The target was a response regulator receiver domain-containing protein from Collimonas.

Target sequence: MNTIAELSILIVEDHPLQQKLLAEQLHRWGCHSVVVANDGVEAIEVMARLPVDVVFCDINMPNMNGSRFAVRQAELARNAGQALPMLVWMSSDERKVLDLHIMLAREAGFPHVCAYSKPPTASTVLQILRNVLLFKEGRVV

Starting minibinder sequence: SVDRALEALEWAARRAILDPEDIVQTLVRILVRLKRENADSGAHIARVRRIIAEIRSRFPGSHETIDRFYREAQ

Predicted starting complex, target first:
């Protein structure tokens, strides 16, 4: 799994237009394995059955907000001895809110967390995908 | 750092950005970690306890859940 095309990607987003826009950007960069979940509950179900390299997750979702999803998924992964993917928060909120959610996900156990403001540029998406590849290489510090 | 995390959680509580139970759950994880550390955690432990008490007083609908999390962290 050493190329962008080989990445397994989960989008967690309840808004159909936002789902489609991000999926189109990922396809532009050659990603073939893109799954969409409409909320955190669906996301947990997908992650229970499919390996995922990166999750793009909306902070603000009905049913289960992003932070509750992150806490629940980290608990499930820990109990199952499974590795967690890179987590990318998506939001229209101010930077301080994004930084709060980054901190919360790291405290829950996600090893790599970043965030961007919606809508993402194509170059922002590409940079995130390159970072996922670096994370998967597991470089020793 | 613990100081930055606590400042962020206090800010989140004052602004009602997160459910109070989610904030307390994170505070409890921090508290458990602080109790495992050697020396000089006392001020941070006291600060965490003060934040939990403040959240509890502001959100009476969450008392039972907050009290459970807080007791488990003692």
């Amino acid at each position: 799994m050493n190329t962008i095309a080989e990445l397994s990607i989960l989008i967690v987003e309840d808004h159909p237009l936002q789902q489609k826009l991000l999926a189109e950007q990922l396809h532009r960069w050659g990603c073939h394995s893109v799954v969409v979940a409409n909320d955190g509950v669906e996301a947990i179900e997908v992650m229970a059955r499919l390996p995922v390299d990166v999750v793009f997750c909306d902070i603000n979702m009905p049913n289960m907000n992003g932070s509750r999803f992150a806490v629940r998924q980290a608990e499930l992964a820990r109990n199952a001895g499974q590795a967690l993917p890179m987590l990318v928060w998506m939001s229209s909120d101010e930077r301080k809110v994004l930084d709060l959610h980054i901190m919360l996900a790291r405290e829950a156990g996600f090893p790599h967390v970043c965030a961007y403001s919606k809508p993402p540029t194509a170059s922002t998406v590409l940079q995130i995908l390159r970072n996922v590849l670096l994370f998967k290489e597991g470089r020793v510090v | 750092s613990v100081d930055r995390a606590l400042e962020a959680l206090e800010w989140a509580a004052r602004r009602a950005i997160l459910d109070p139970e989610d904030i307390v759950q994170t505070l409890v994880r921090i508290l458990v970690r602080l109790k495992r550390e050697n020396a000089d955690s006392g001020a941070h432990i006291a600060r965490v306890r003060r934040i939990i008490a403040e959240i509890r007083s502001r959100f009476p609908g969450s008392h039972e859940t907050i009290d459970r999390f807080y007791r488990e962290a003692q």

All structures and binding changes described here were computational predictions, not measurements.

## Candidate 1: H44R/I52L/F59W

The binder's H44 and I52, in helix 3, and F59, in a loop, had no consistent contact with the target. Under H44R/I52L/F59W, predicted binding was far worse than for the starting design, which remained the baseline. The variant could not be placed reliably on the target, and the contacts did not explain the loss.

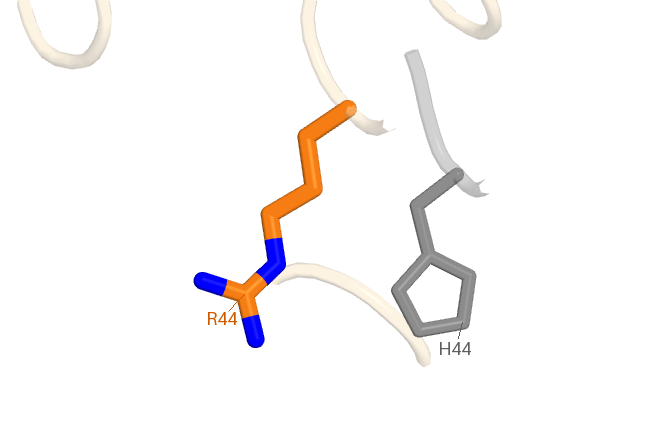
H44R, with the old side chain gray and the new one orange; target residues, otherwise blue, are too distant to appear. The close-ups each come from a single predicted structure, whose polar contacts are dashed; the text goes by what most predictions agree on, which may be fewer bonds.

## Candidate 2: W11Y/Q25R/V48I

W11 in binder helix 1 rested against target K96 and V97, Q25 in helix 2 grazed target V71 and E75, and V48 in helix 3 made no lasting contact. Introducing W11Y/Q25R/V48I decreased predicted affinity, and the baseline stood. No dependable complex emerged, and the three effects could not be separated.

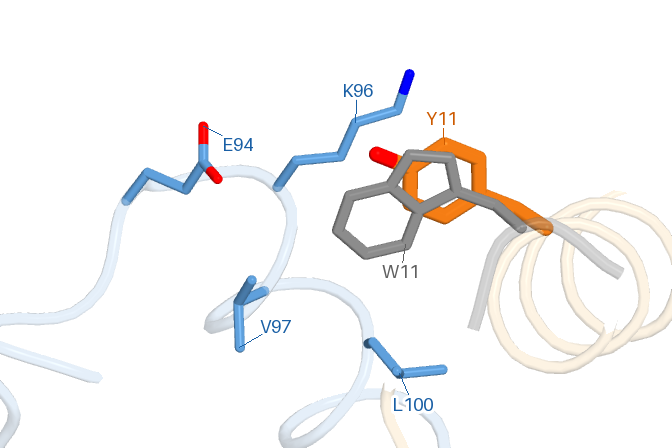
W11Y beside target E94, K96, V97 and L100.

## Candidate 3: L9K/D19N/R29Q

The binder's L9 (helix 1) lay against target M103, D19 (a loop) formed a salt bridge with target R68, and R29 (helix 2) brushed target V71, E107 and A108. With L9K/D19N/R29Q swapped in, the design ended up a far weaker predicted binder and was discarded. Its position was uncertain, but charging a hydrophobic contact and neutralizing one partner of a salt bridge were both plausible costs.

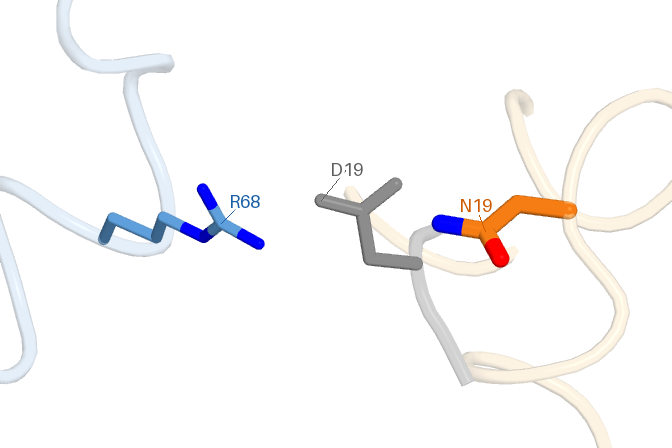
D19N near target R68, with the variant superimposed on the earlier pose.

## Candidate 4: Q25R/T26P/R33K

Along binder helix 2, Q25 lightly touched target V71 and E75, T26 sat against target L104 and E107, and R33 formed a salt bridge with that same E107. The Q25R/T26P/R33K variant was expected to bind less tightly than the baseline and was not kept. No clear binding mode was found. Proline, which lacks a backbone hydrogen-bond donor, may have disturbed the helix, although it was not tested alone.

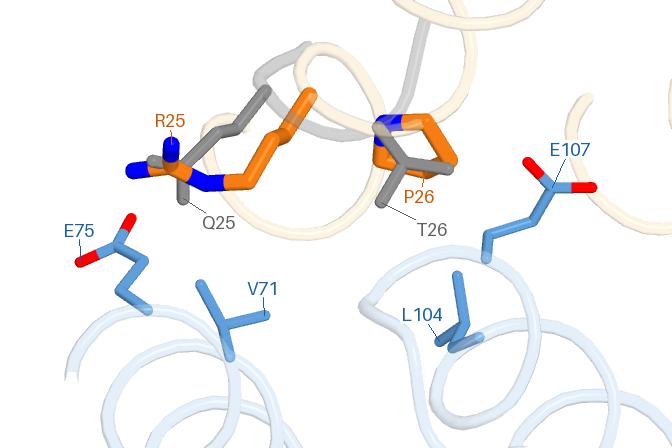
T26P and Q25R with target V71, E75, L104 and E107.

## Candidate 5: W11Y

Here only the binder's W11, which lay against target K96 and V97, was replaced. Once W11Y was made, binding was expected to decrease relative to the baseline, so tryptophan stayed. The variant had no well-defined placement. In the starting arrangement, the smaller ring perhaps covered these target side chains less well, which could also have affected candidate 2.

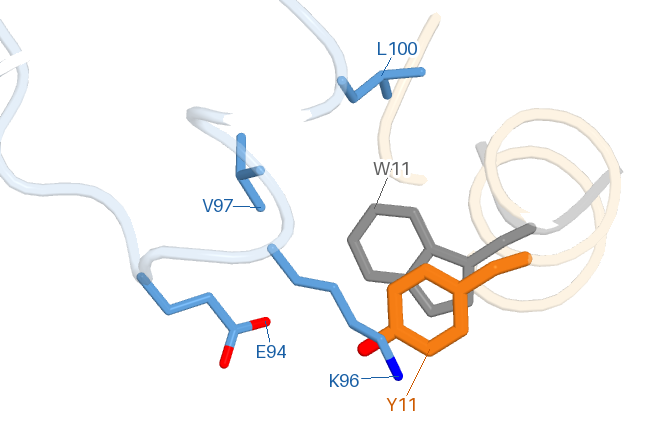
W11Y and the surrounding target residues E94, K96, V97 and L100.

## Candidate 6: D22E/T26A/R29I

In binder helix 2, D22 lay against target R68 and formed a salt bridge with it, T26 contacted target L104 and E107, and R29 skimmed target V71, E107 and A108. Under D22E/T26A/R29I, computed binding was far worse, and the baseline was retained. The complex was unresolved. A longer acid may have misaligned the salt bridge, or alanine may have offered too little packing surface.

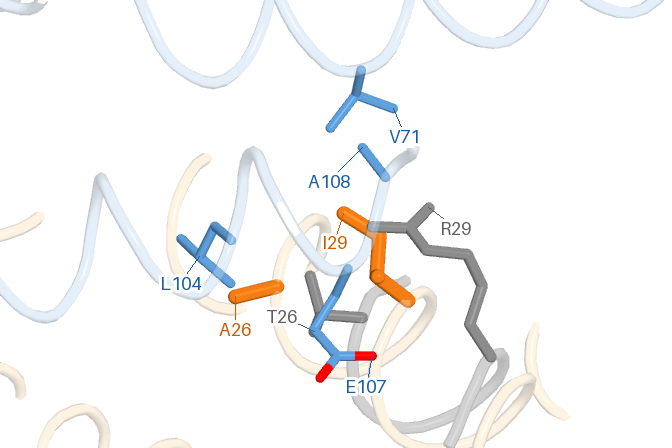
R29I and T26A facing target V71, L104, E107 and A108.

## Candidate 7: L18I

L18, in the loop between binder helices 1 and 2, nestled against target L100 and L104. Introducing L18I decreased predicted affinity, so leucine was kept. No trustworthy geometry was obtained. Isoleucine is similarly hydrophobic but branches nearer the backbone, which suggested that shape mattered here.

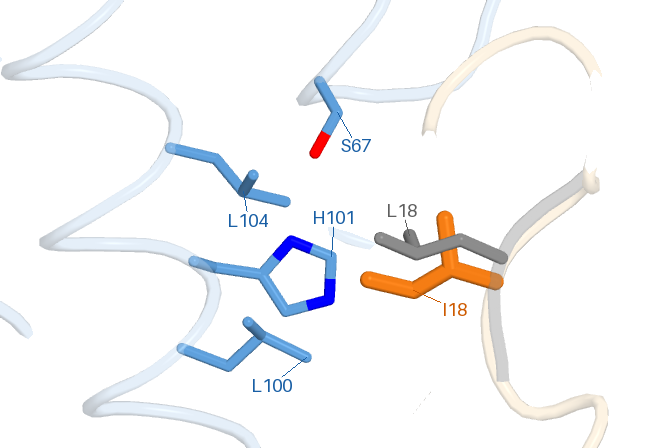
L18I among target S67, L100, H101 and L104.

## Candidate 8: A12K/D19E/R33Q

A12 in binder helix 1 touched target L100, while the binder's D19 and R33 formed salt bridges with target R68 and E107, respectively. Swapping in A12K/D19E/R33Q gave a much weaker predicted binder, which was set aside. Its contacts could not be assigned. A long, charged lysine may have fitted poorly against leucine, and either salt bridge could also have suffered.

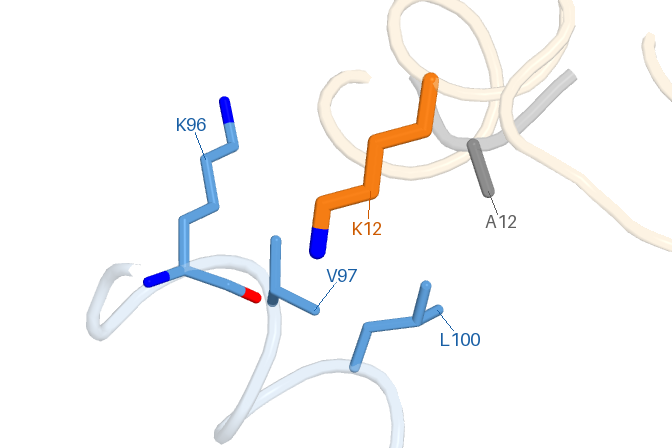
A12K near target K96, V97 and L100, with the variant overlaid on the earlier pose.

## Candidate 9: L18E

This mutation put an acid where the binder's L18 met target L100 and L104. The L18E variant was expected to bind far less tightly than the baseline and was dropped. It had no reliable orientation. Burying a carboxylate against leucines would cost it its hydration, probably a greater penalty than isoleucine's change of shape.

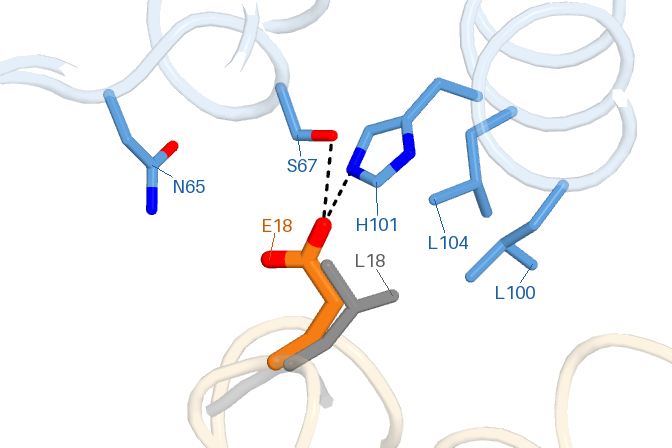
L18E with target N65, S67, L100, H101 and L104.

## Candidate 10: L9Y/I17T/D19R

The binder's L9 contacted target M103, its loop residue I17 just reached target V97 and L100, and its D19 paired with target R68. Once L9Y/I17T/D19R was introduced, binding was expected to fall below the baseline, which was left in place. The modelled complex was uncertain. Repulsion between the new arginine and target R68 was one possible cause among the three changes.

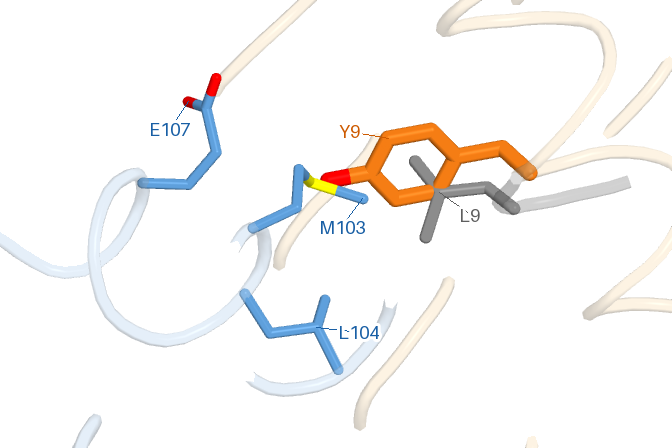
L9Y near target M103, L104 and E107, with the variant superimposed on the earlier pose.

## Candidate 11: R14K

R14 in binder helix 1 had no persistent partner on the target. Under R14K, predicted binding was essentially unaffected, and the mutation was not carried forward. Lysine found no steady partner either, consistent with a tolerated exchange of like charges outside the interface.

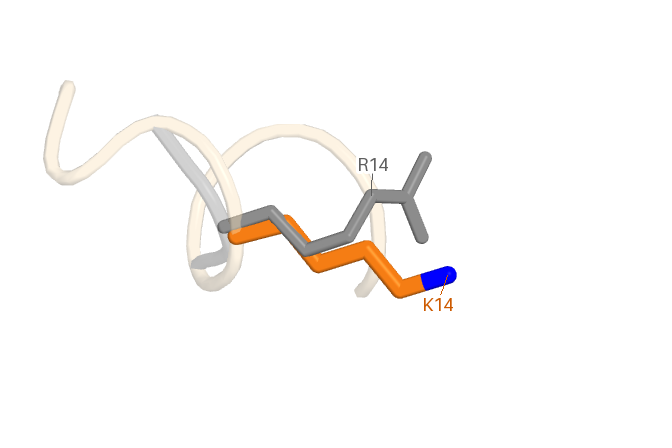
R14K, with no target residue near enough to draw.

## Candidate 12: L18T

Threonine replaced the binder's L18, the loop's contact with target L100 and L104. Introducing L18T lowered predicted affinity, and the baseline was unchanged. Although the variant could not be positioned with confidence, the three substitutions together suggested that this site preferred both the reach and the hydrophobicity of leucine.

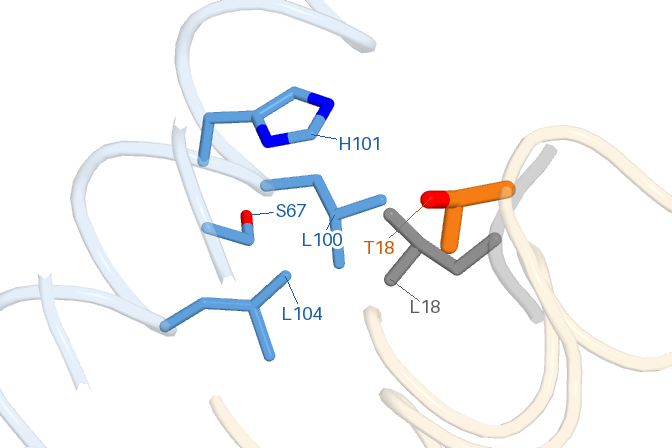
L18T beside target S67, L100, H101 and L104.

## Candidate 13: W11E/R33K/E54D

The binder's W11 lay against target K96 and V97, R33 paired with target E107, and E54 in helix 3 had no regular contact. With W11E/R33K/E54D swapped in, the design ended up a stronger predicted binder and became the baseline.

The binder shifted on the target. Its E11 lay against target L100, while K33 and D54 made no steady contact, so position 33 lost its salt bridge. Binder A5 moved from target M103 to E107, and binder A12 from target L100 to L104. Target M103 also gained binder A8 and lost binder L9. Removing the bulky tryptophan or releasing the salt bridge may have let helix 1 settle differently, but no single mutation could be credited.

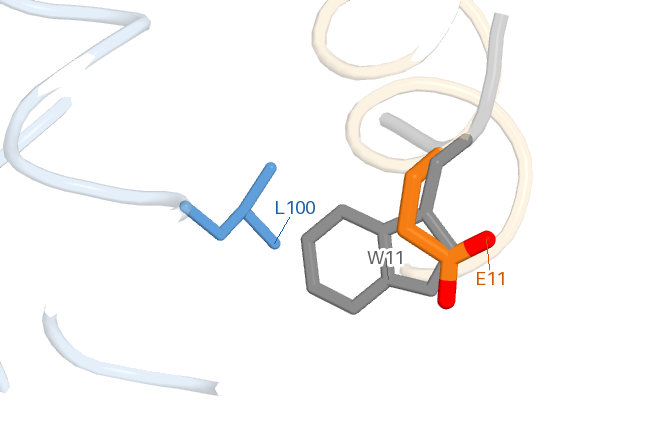
W11E beside target L100, with the old binder overlaid on the new pose.

## Candidate 14: Q25R

In the shifted arrangement, Q25 in binder helix 2 lay against target E75 and hydrogen-bonded to it. The Q25R variant was expected to bind more tightly than the baseline and replaced it. Arginine kept the packing and formed a salt bridge with target E75, so charge complementarity probably explained the gain. In candidates 2 and 4, accompanying mutations or the earlier pose may have hidden any benefit.

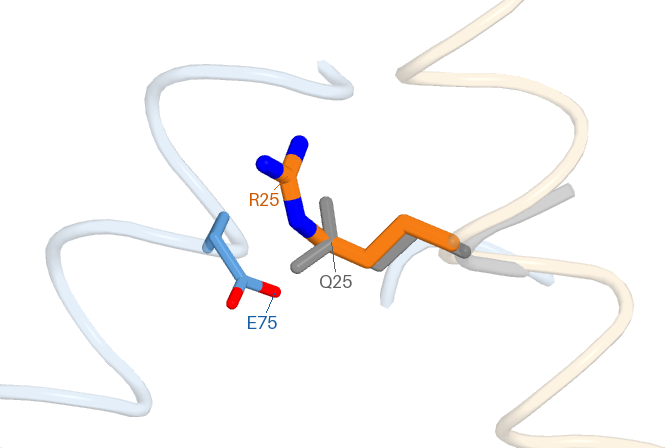
Q25R with target E75.

## Candidate 15: I17L

The binder's loop residue I17 now rested against target L100 and H101, with backbone hydrogen bonds to target N65 and R68. Once I17L was made, binding was expected to drop sharply relative to the baseline, so isoleucine was retained.

Of these contacts, leucine kept only target L100, and the binder moved again. Binder L9 and A12 met target M103 and L100, respectively, and binder E11 left target L100 for a salt bridge with target K96. Binder R4 and A5 lost target M103 and E107. The branching of isoleucine may have held the loop in a shape suited to its hydrogen bonds.

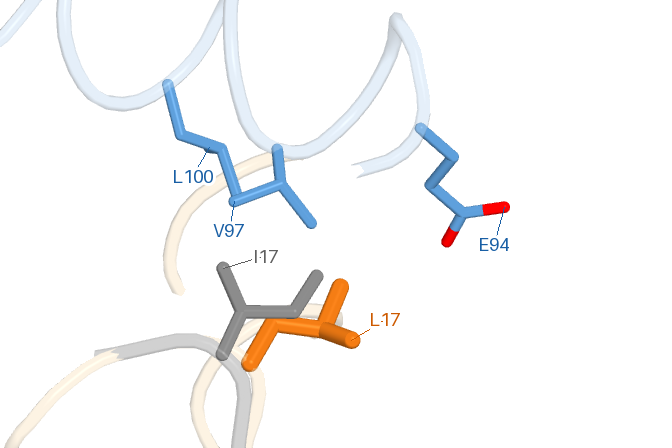
I17L near target E94, V97 and L100, with the old binder superimposed on the new pose.

## Candidate 16: E11Y

E11 in binder helix 1 sat against target L100. Under E11Y, predicted binding was better, and the variant became the baseline.

Tyrosine packed against target L100 and H101 and hydrogen-bonded to the histidine. Binder A5, E7 and A8 gained contacts with target M103, L100 and L104, respectively, while binder I17, L18 and R25 lost their packing against target L100, L104 and E75. A ring bearing a hydroxyl probably suited this partly polar patch better than a carboxylate. The contrast with candidate 5 may reflect context, since tyrosine there replaced tryptophan in a differently seated binder.

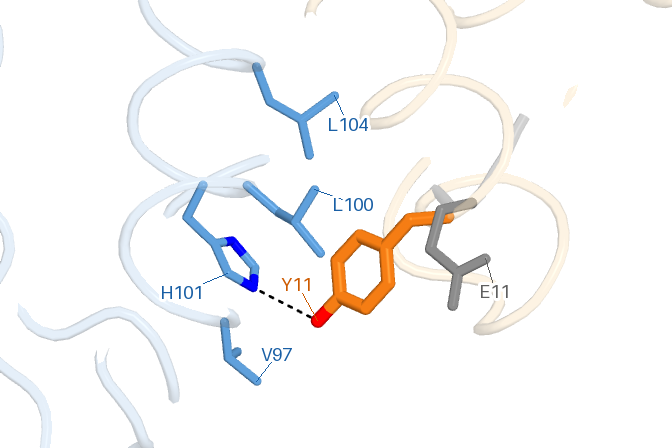
E11Y among target V97, L100, H101 and L104.

## The resulting design and the target's preferences

Candidate 16 was the best design overall. It carried W11Y/Q25R/R33K/E54D relative to the start and was predicted to bind far better, with a confidently modelled interface.

Final sequence: SVDRALEALEYAARRAILDPEDIVRTLVRILVKLKRENADSGAHIARVRRIIADIRSRFPGSHETIDRFYREAQ

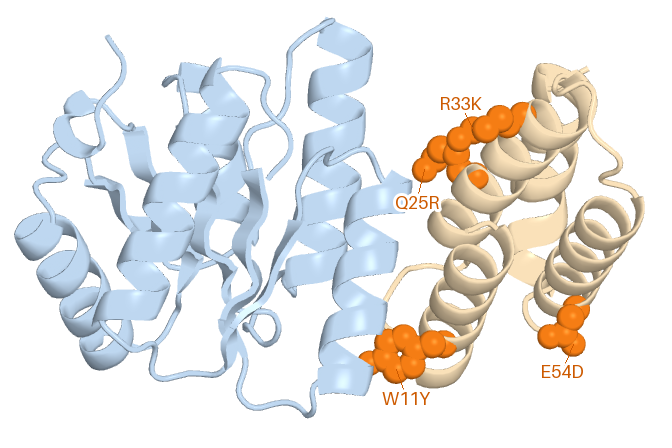
The final complex, with the target pale blue, the binder pale orange and side chains that differ from the start as orange spheres.

The predictions favored a binder whose first helix covered target L100, M103 and L104 with a largely nonpolar face, comprising alanines at 5, 8 and 12 and leucine at 9. In this arrangement, tyrosine at 11 supplied both packing and a hydrogen bond to target H101. In the binder's loop, they favored isoleucine at 17, with its backbone bonds to target N65 and R68, and leucine at 18, which finally lay against target S67, R68 and V71 but was varied only in the starting pose.

Around this core, the models paired an acid at binder position 19 with target R68, and an arginine from helix 2 with target E75. Q25R helped when introduced, although binder R29 held that salt bridge in the final complex, close to the like charge of target R78. The predictions disfavored polar residues at binder position 18 and even isomer exchanges at 17 or 18. Lysine on the nonpolar face, proline in helix 2 and replacement of D19 also accompanied losses, but only in combination with other mutations.